# Nanobody variants against phosphoribosylglycinamide formyltransferase

Target, phosphoribosylglycinamide formyltransferase (possibly one domain): MVRYSATECRQRLRELCLAQTGASERLSHGEPAWFVTRQFATLADHHHDDRFAFWAAAPEGAQQRWIAADPERFFRPPYVGGRGWIGVYLDVEQDWDDIAEIVGDAHATVTAGRRRASGSGISG

Starting nanobody: QLQLVESGGGLVQAGGSLRLSCTASGSTRSMGWFRQGPGKEREFVAYILRYSGRAYYADSVKGRFTISRDNAKNTLYLQMNSLKSEDTAVYYCAAYTPGPDFRLVWGKGTRVTVSS

The target site comprised a loop carrying Pro59 and Glu60, a helix presenting Arg65, Trp66 and Ala69, and a longer helix running from acidic Asp97, Asp98, Glu101 and Asp105 to basic Arg115 and Arg116. All complexes were modelled, and all binding outcomes were predicted from them rather than measured. Each trial changed the incumbent, the best design up to that point.

## The target's Arg65 helix and Pro59 patch

In trial 1, the complex bearing Tyr56His and Tyr96Leu was predicted to be far looser than the starting one. Binder Tyr56 had rested against target Trp66, Ala69 and Asp98, hydrogen-bonding to the last, while Tyr96 had covered target Pro59 and bonded to the Glu60 backbone. The variant could not be placed reliably, and neither change could be blamed alone.

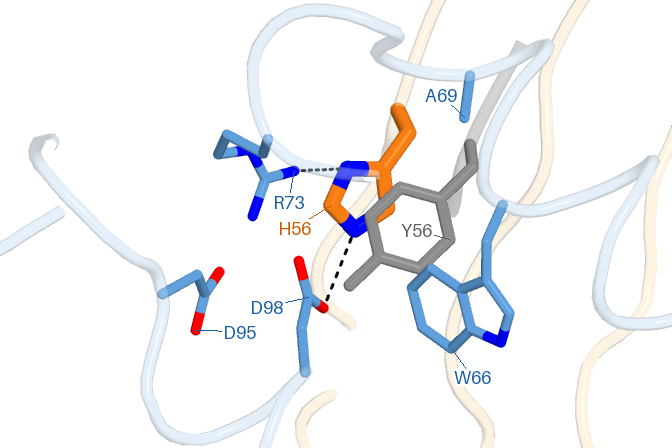
Tyr56His near target Trp66, Ala69 and Asp98, with the old side chain gray, the new one orange and target residues blue. These views use one predicted model apiece and draw its polar contacts as dashes; some don't hold up in repeat predictions, and the text doesn't count them.

Once Tyr47Ile was made in trial 2, the binder was expected to grip far more loosely than the incumbent. Tyr47 had lain against target Arg65, and no dependable arrangement emerged without it. An aromatic ring offers arginine a broad face that a short, branched side chain probably could not supply.

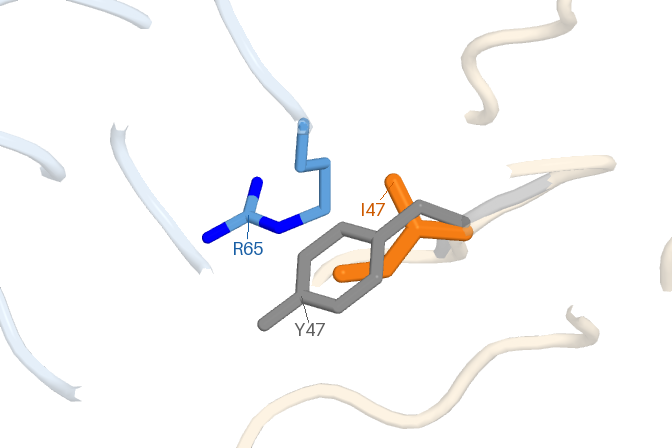
Tyr47Ile laid onto the earlier pose, beside target Arg65.

Trial 3, Phe102Arg with Arg103Leu, counted as a heavy loser for predicted binding. Binder Phe102 had nestled among target Pro59, Asp105, Ala108 and Thr109, whereas Arg103 had only grazed target Arg116. Putting charge into that largely nonpolar patch was a plausible cause, but the changes came together and the resulting geometry was uncertain.

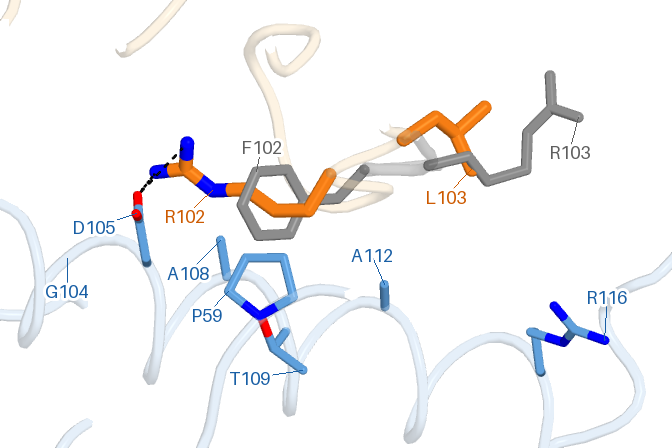
Phe102Arg and Arg103Leu near target Pro59, Asp105, Ala108, Thr109 and Arg116.

## Around the target's Glu101 and Pro59

The Tyr51Arg variant of trial 4 was a keeper, predicted to bind better, and became the incumbent. Tyr51 had made no lasting contact, while the arginine formed a salt bridge with target Glu101. A long, positive side chain apparently put an idle position to use against the acidic helix.

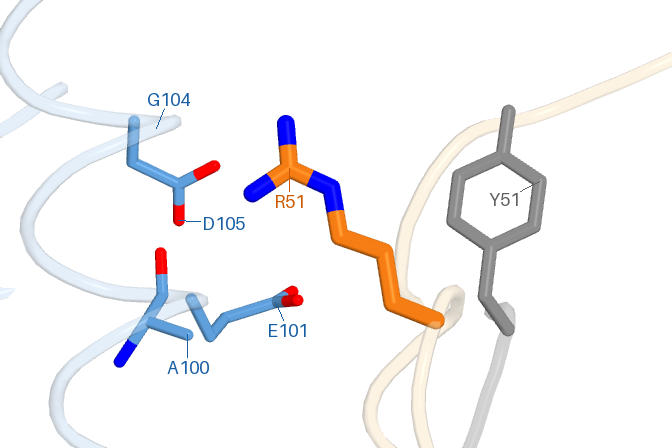
Tyr51Arg near target Glu101, Gly104 and Asp105.

In trial 5, Tyr96Arg with Leu104Gln sharply reduced predicted binding. Binder Tyr96 had engaged target Pro59 and the Glu60 backbone, with Leu104 leaning on that same glutamate. Both replacements were flexible and more polar, perhaps a poor cover for this loop, though the model settled on no trustworthy placement.

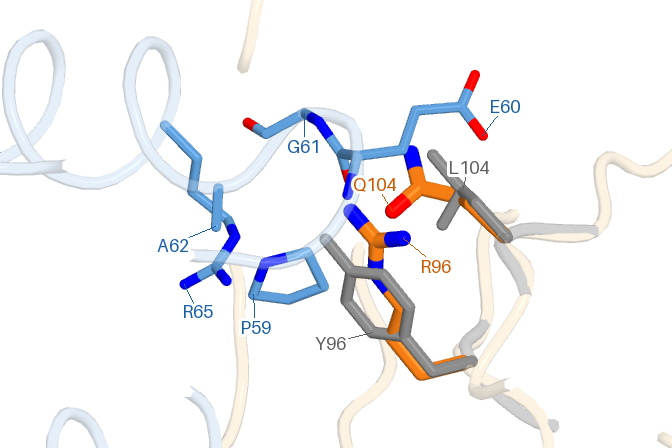
Tyr96Arg and Leu104Gln laid onto the earlier pose, near target Pro59, Glu60 and Arg65.

The complex bearing Phe102His, in trial 6, was predicted to be far looser than the incumbent's. Its contacts could not be assigned. Histidine kept a flat ring, but a smaller and more polar one, suggesting that the patch around target Pro59 and Ala108 needed hydrophobic surface as well as shape.

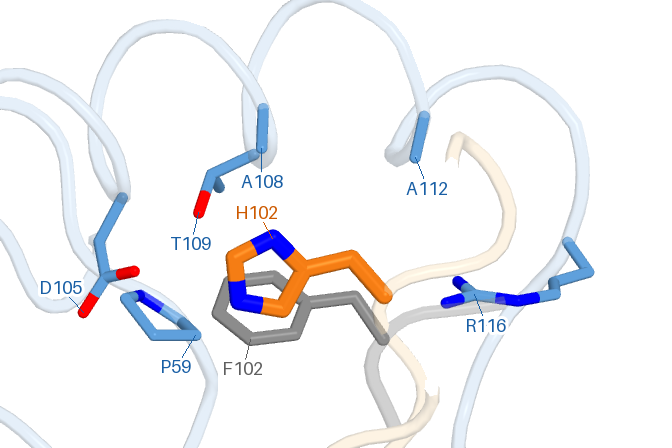
Phe102His near target Pro59, Asp105, Ala108 and Thr109.

Once Phe102Ser was made in trial 7, the expected grip was far weaker than the incumbent's. The binder's position became uncertain, and little serine presumably left empty the space that phenylalanine had filled between target Pro59 and the long helix.

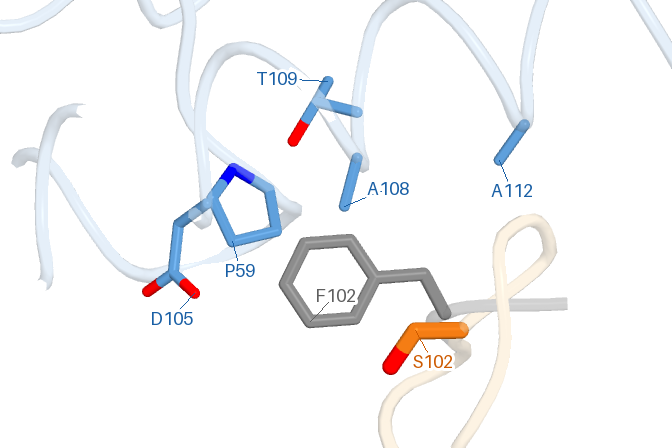
Phe102Ser laid onto the earlier pose, near target Pro59, Ala108 and Thr109.

Trial 8, Arg50Ala with Arg51Ser, was a winner for predicted binding, and both changes were carried forward. Arg50 had only brushed target Glu101, whereas Ala50 hydrogen-bonded to it through the backbone. Ser51 replaced the salt bridge to that glutamate with backbone and side-chain hydrogen bonds. Elsewhere, binder Arg29 and Arg54 gained salt bridges to target Asp105 and Asp97, respectively. Together, the smaller residues may have let the loop sit closer to the helix.

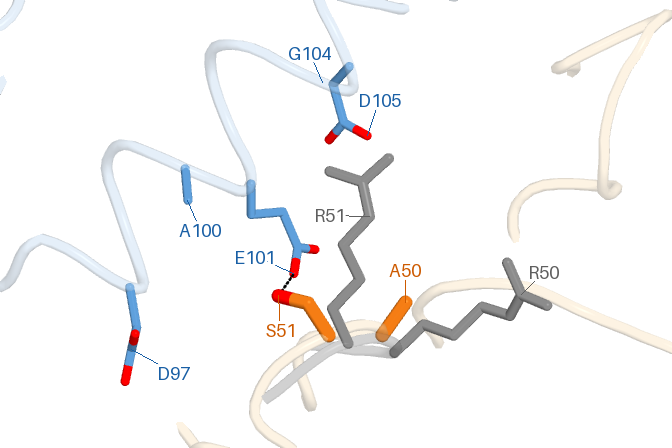
Arg50Ala and Arg51Ser near target Asp97, Glu101 and Asp105.

## The target's Pro59–Glu60 loop

In trial 9, Leu104Trp greatly reduced predicted binding. Leucine had sat against target Glu60, and the much larger indole may not have fitted there, although the model was too uncertain to show a clash.

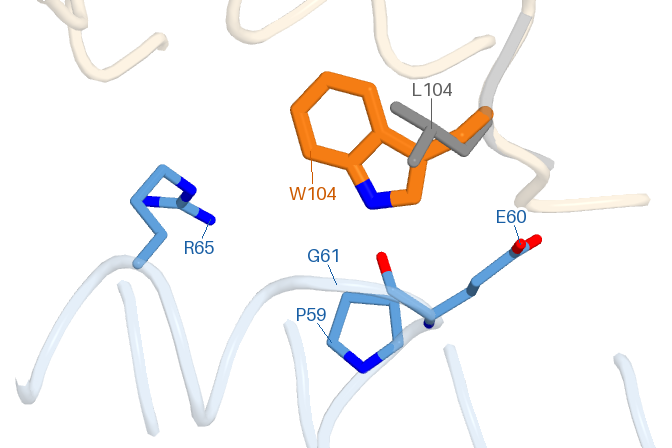
Leu104Trp laid onto the earlier pose, near target Pro59, Glu60 and Gly61.

With Tyr96Asn in trial 10, the complex was computed to be far looser than the incumbent's, with no well-defined binding mode. Asparagine can donate a hydrogen bond, but it probably lacked both tyrosine's reach to the target's Glu60 backbone and a surface to cover Pro59.

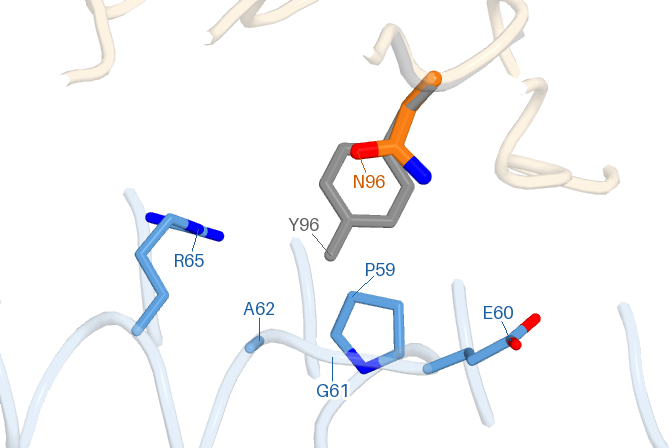
Tyr96Asn laid onto the earlier pose, near target Pro59 and Glu60.

Once Leu104Phe was made in trial 11, the binder was expected to hold on far more loosely than the incumbent. Whether it kept leucine's contact with target Glu60 could not be determined. Taken with tryptophan, the result suggested that hydrophobicity was not enough and that rigid rings suited this spot poorly.

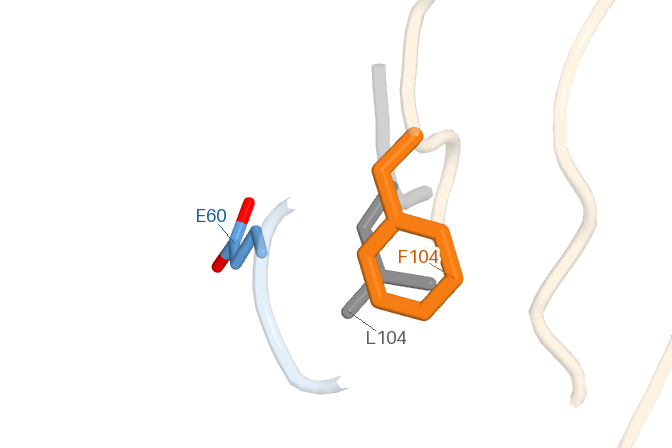
Leu104Phe beside target Glu60.

## The target's charged helices

The Tyr47Asp and Ser51Arg variant of trial 12 was one to drop, with weaker predicted binding. Asp47 stayed against target Arg65 and added a salt bridge. Arg51 lost serine's side-chain bond to target Glu101 but kept the backbone one, touched Glu101 and Gly104, bonded to the Gly104 backbone and paired with Asp105.

Meanwhile, binder Arg29 lost target Asp105, binder Ser30 lost its bond to Glu101, and binder Tyr56 traded target Trp66 for Arg65. The new charge pairs may have displaced more than they added, though neither change was isolated.

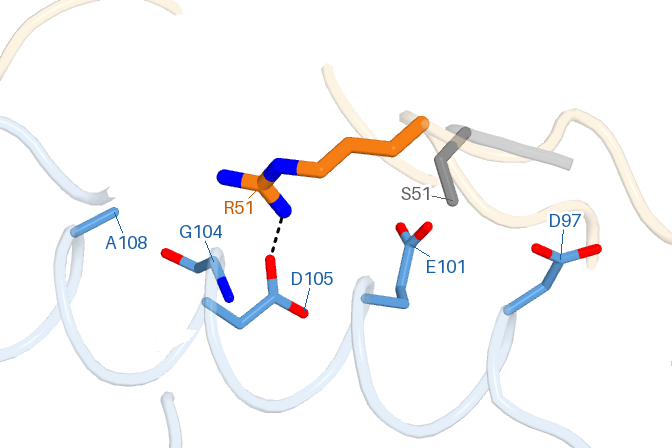
Ser51Arg near target Glu101, Gly104 and Asp105.

Trial 13, Arg54Tyr, rated as a major loser for predicted binding. Arg54 had formed salt bridges with target Asp95, Asp97 and Asp98. Neutral tyrosine could not balance that acidic cluster, a likely reason why no convincing complex emerged.

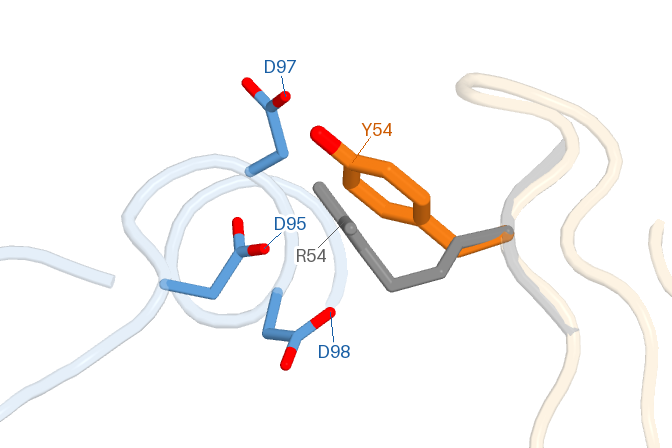
Arg54Tyr laid onto the earlier pose, near target Asp95, Asp97 and Asp98.

The Pro100Ala variant of trial 14 brought no real gain or loss in predicted binding, so the incumbent stayed. Alanine met target Arg115 as proline had, suggesting that the ring was dispensable. Binder Ala50 lost its bond to target Glu101 and Arg54 its bridge to target Asp97, without evident cost.

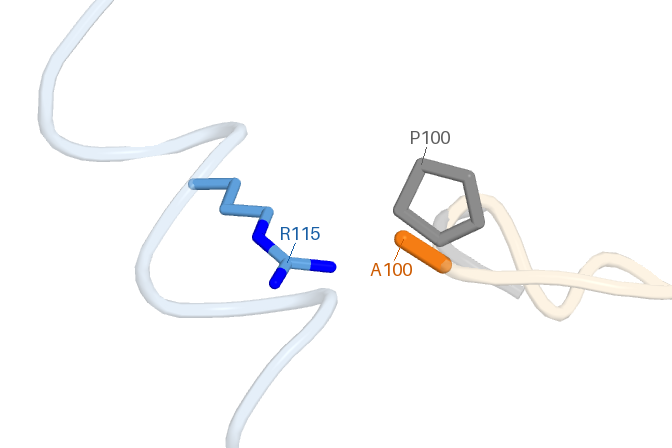
Pro100Ala beside target Arg115.

In trial 15, Arg29Tyr cut predicted binding steeply and left the binder's orientation unresolved. Arg29 had paired with target Asp105, and losing that attraction to the acidic helix probably contributed.

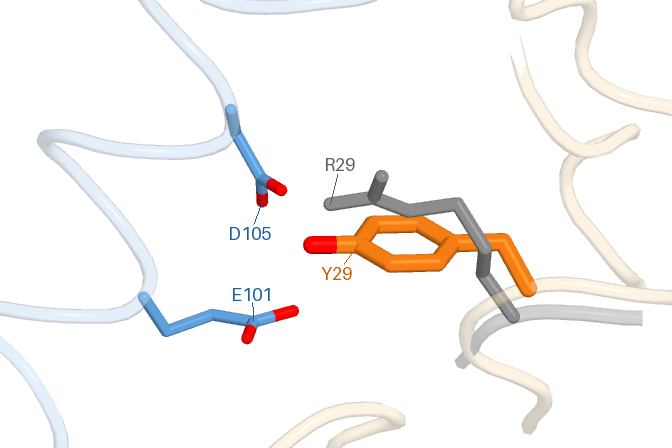
Arg29Tyr near target Glu101 and Asp105.

The complex bearing Tyr56Ile, in trial 16, was predicted to be tighter, and this variant became the incumbent. Isoleucine gave up tyrosine's contact and hydrogen bond with target Asp98, kept Trp66 and Ala69, and added Arg65. A compact hydrophobe may have fitted this helix better. The gain came even though binder Ser30 lost its bond to target Glu101, and binder Arg54 lost its Asp97 bridge and neared the target's like-charged Arg73. Binder Ser52 now touched Asp97.

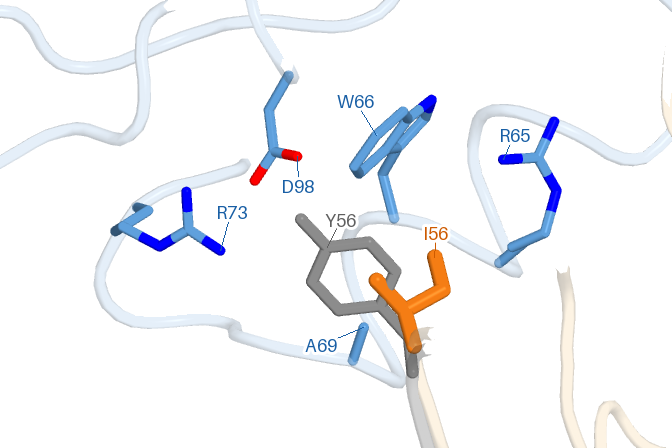
Tyr56Ile near target Arg65, Trp66, Ala69 and Asp98.

Once Leu49Arg and Pro100Phe were made in trial 17, the expected grip was looser than the incumbent's. Leu49 had lain across target Trp66, Asp98 and Glu101. Arginine left Trp66, touched Asp97 and formed salt bridges with Asp98 and Glu101. Phe100 gave up target Arg115 and scarcely reached Ala112.

Binder Tyr47 gained a hydrogen bond to target Glu101, but Ala50 and Ser51 lost their backbone bonds to it, and Arg29 lost target Asp105. Disruption of that network may have outweighed the new bridges, with each change's share unknown.

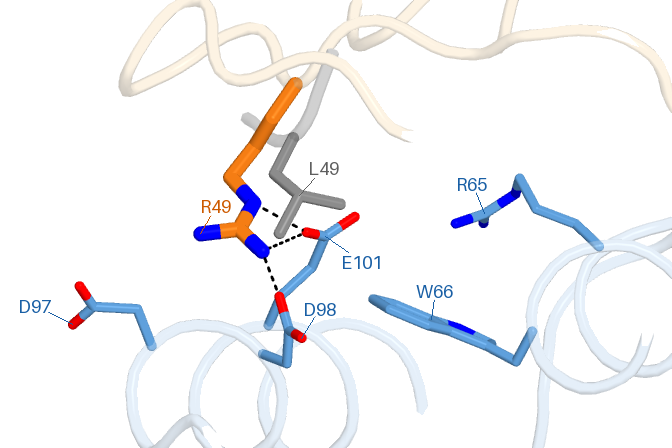
Leu49Arg near target Trp66, Asp97, Asp98 and Glu101.

## The surfaces flanking the target's Pro59

Trial 18, Phe102Leu, was a loser for predicted binding. Leucine retained target Pro59, Ala108 and Thr109 but no longer reached Asp105. The setback was milder than with histidine or serine, consistent with a patch that favored a hydrophobe and was filled better by phenylalanine.

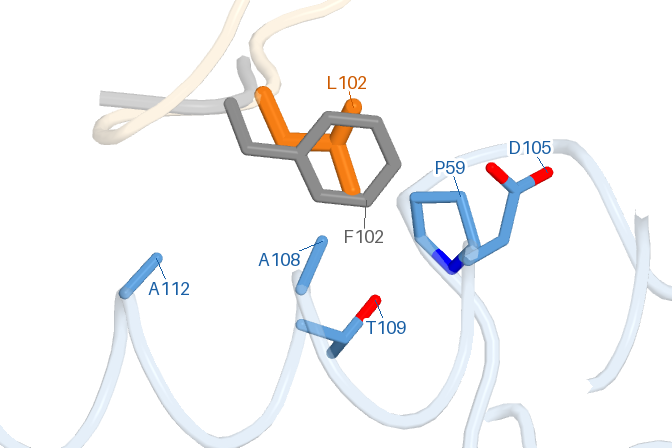
Phe102Leu near target Pro59, Asp105, Ala108 and Thr109.

In trial 19, Tyr96Arg alone greatly reduced predicted binding and gave no reliable fit. It was therefore damaging even without Leu104Gln. Although target Glu60 offered an opposite charge, arginine apparently could not replace tyrosine's ring on Pro59 and its bond to the Glu60 backbone.

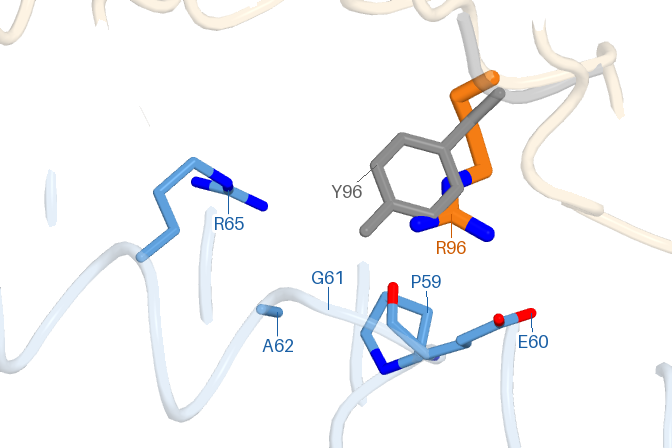
Tyr96Arg laid onto the earlier pose, near target Pro59, Glu60 and Arg65.

## The whole interface

The best design, from trial 16, carried Arg50Ala, Tyr51Ser and Tyr56Ile. It was predicted to bind far better than the start, with a confidently modelled interface.

Final sequence: QLQLVESGGGLVQAGGSLRLSCTASGSTRSMGWFRQGPGKEREFVAYILASSGRAIYADSVKGRFTISRDNAKNTLYLQMNSLKSEDTAVYYCAAYTPGPDFRLVWGKGTRVTVSS

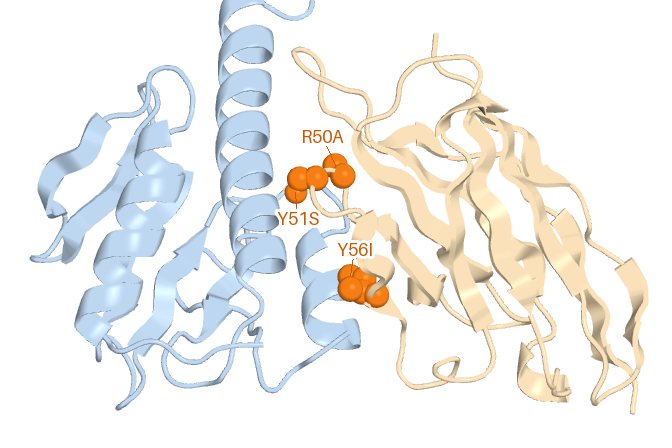
The final complex, with the target pale blue, the binder pale orange and side chains differing from the start as orange spheres.

The predictions favored aromatic anchors on the binder: Phe102 between target Pro59 and the long helix, Tyr96 on the Pro59–Glu60 loop, and Tyr47 against target Arg65. They preferred aliphatic side chains at two other binder positions, with isoleucine at 56 facing target Trp66 and Ala69, and leucine at 104 facing target Glu60. Position 100 accepted proline or alanine.

Along the acidic helix, they favored binder Arg29 and Arg54 opposite the aspartates, and the small Ala50 and Ser51 pair hydrogen-bonding to target Glu101. They disfavored polar replacements for the anchors, rings at 104, and tyrosine in place of either arginine. Variants that added salt bridges while breaking existing bonds to target Glu101 and Asp105 were also predicted to bind less well.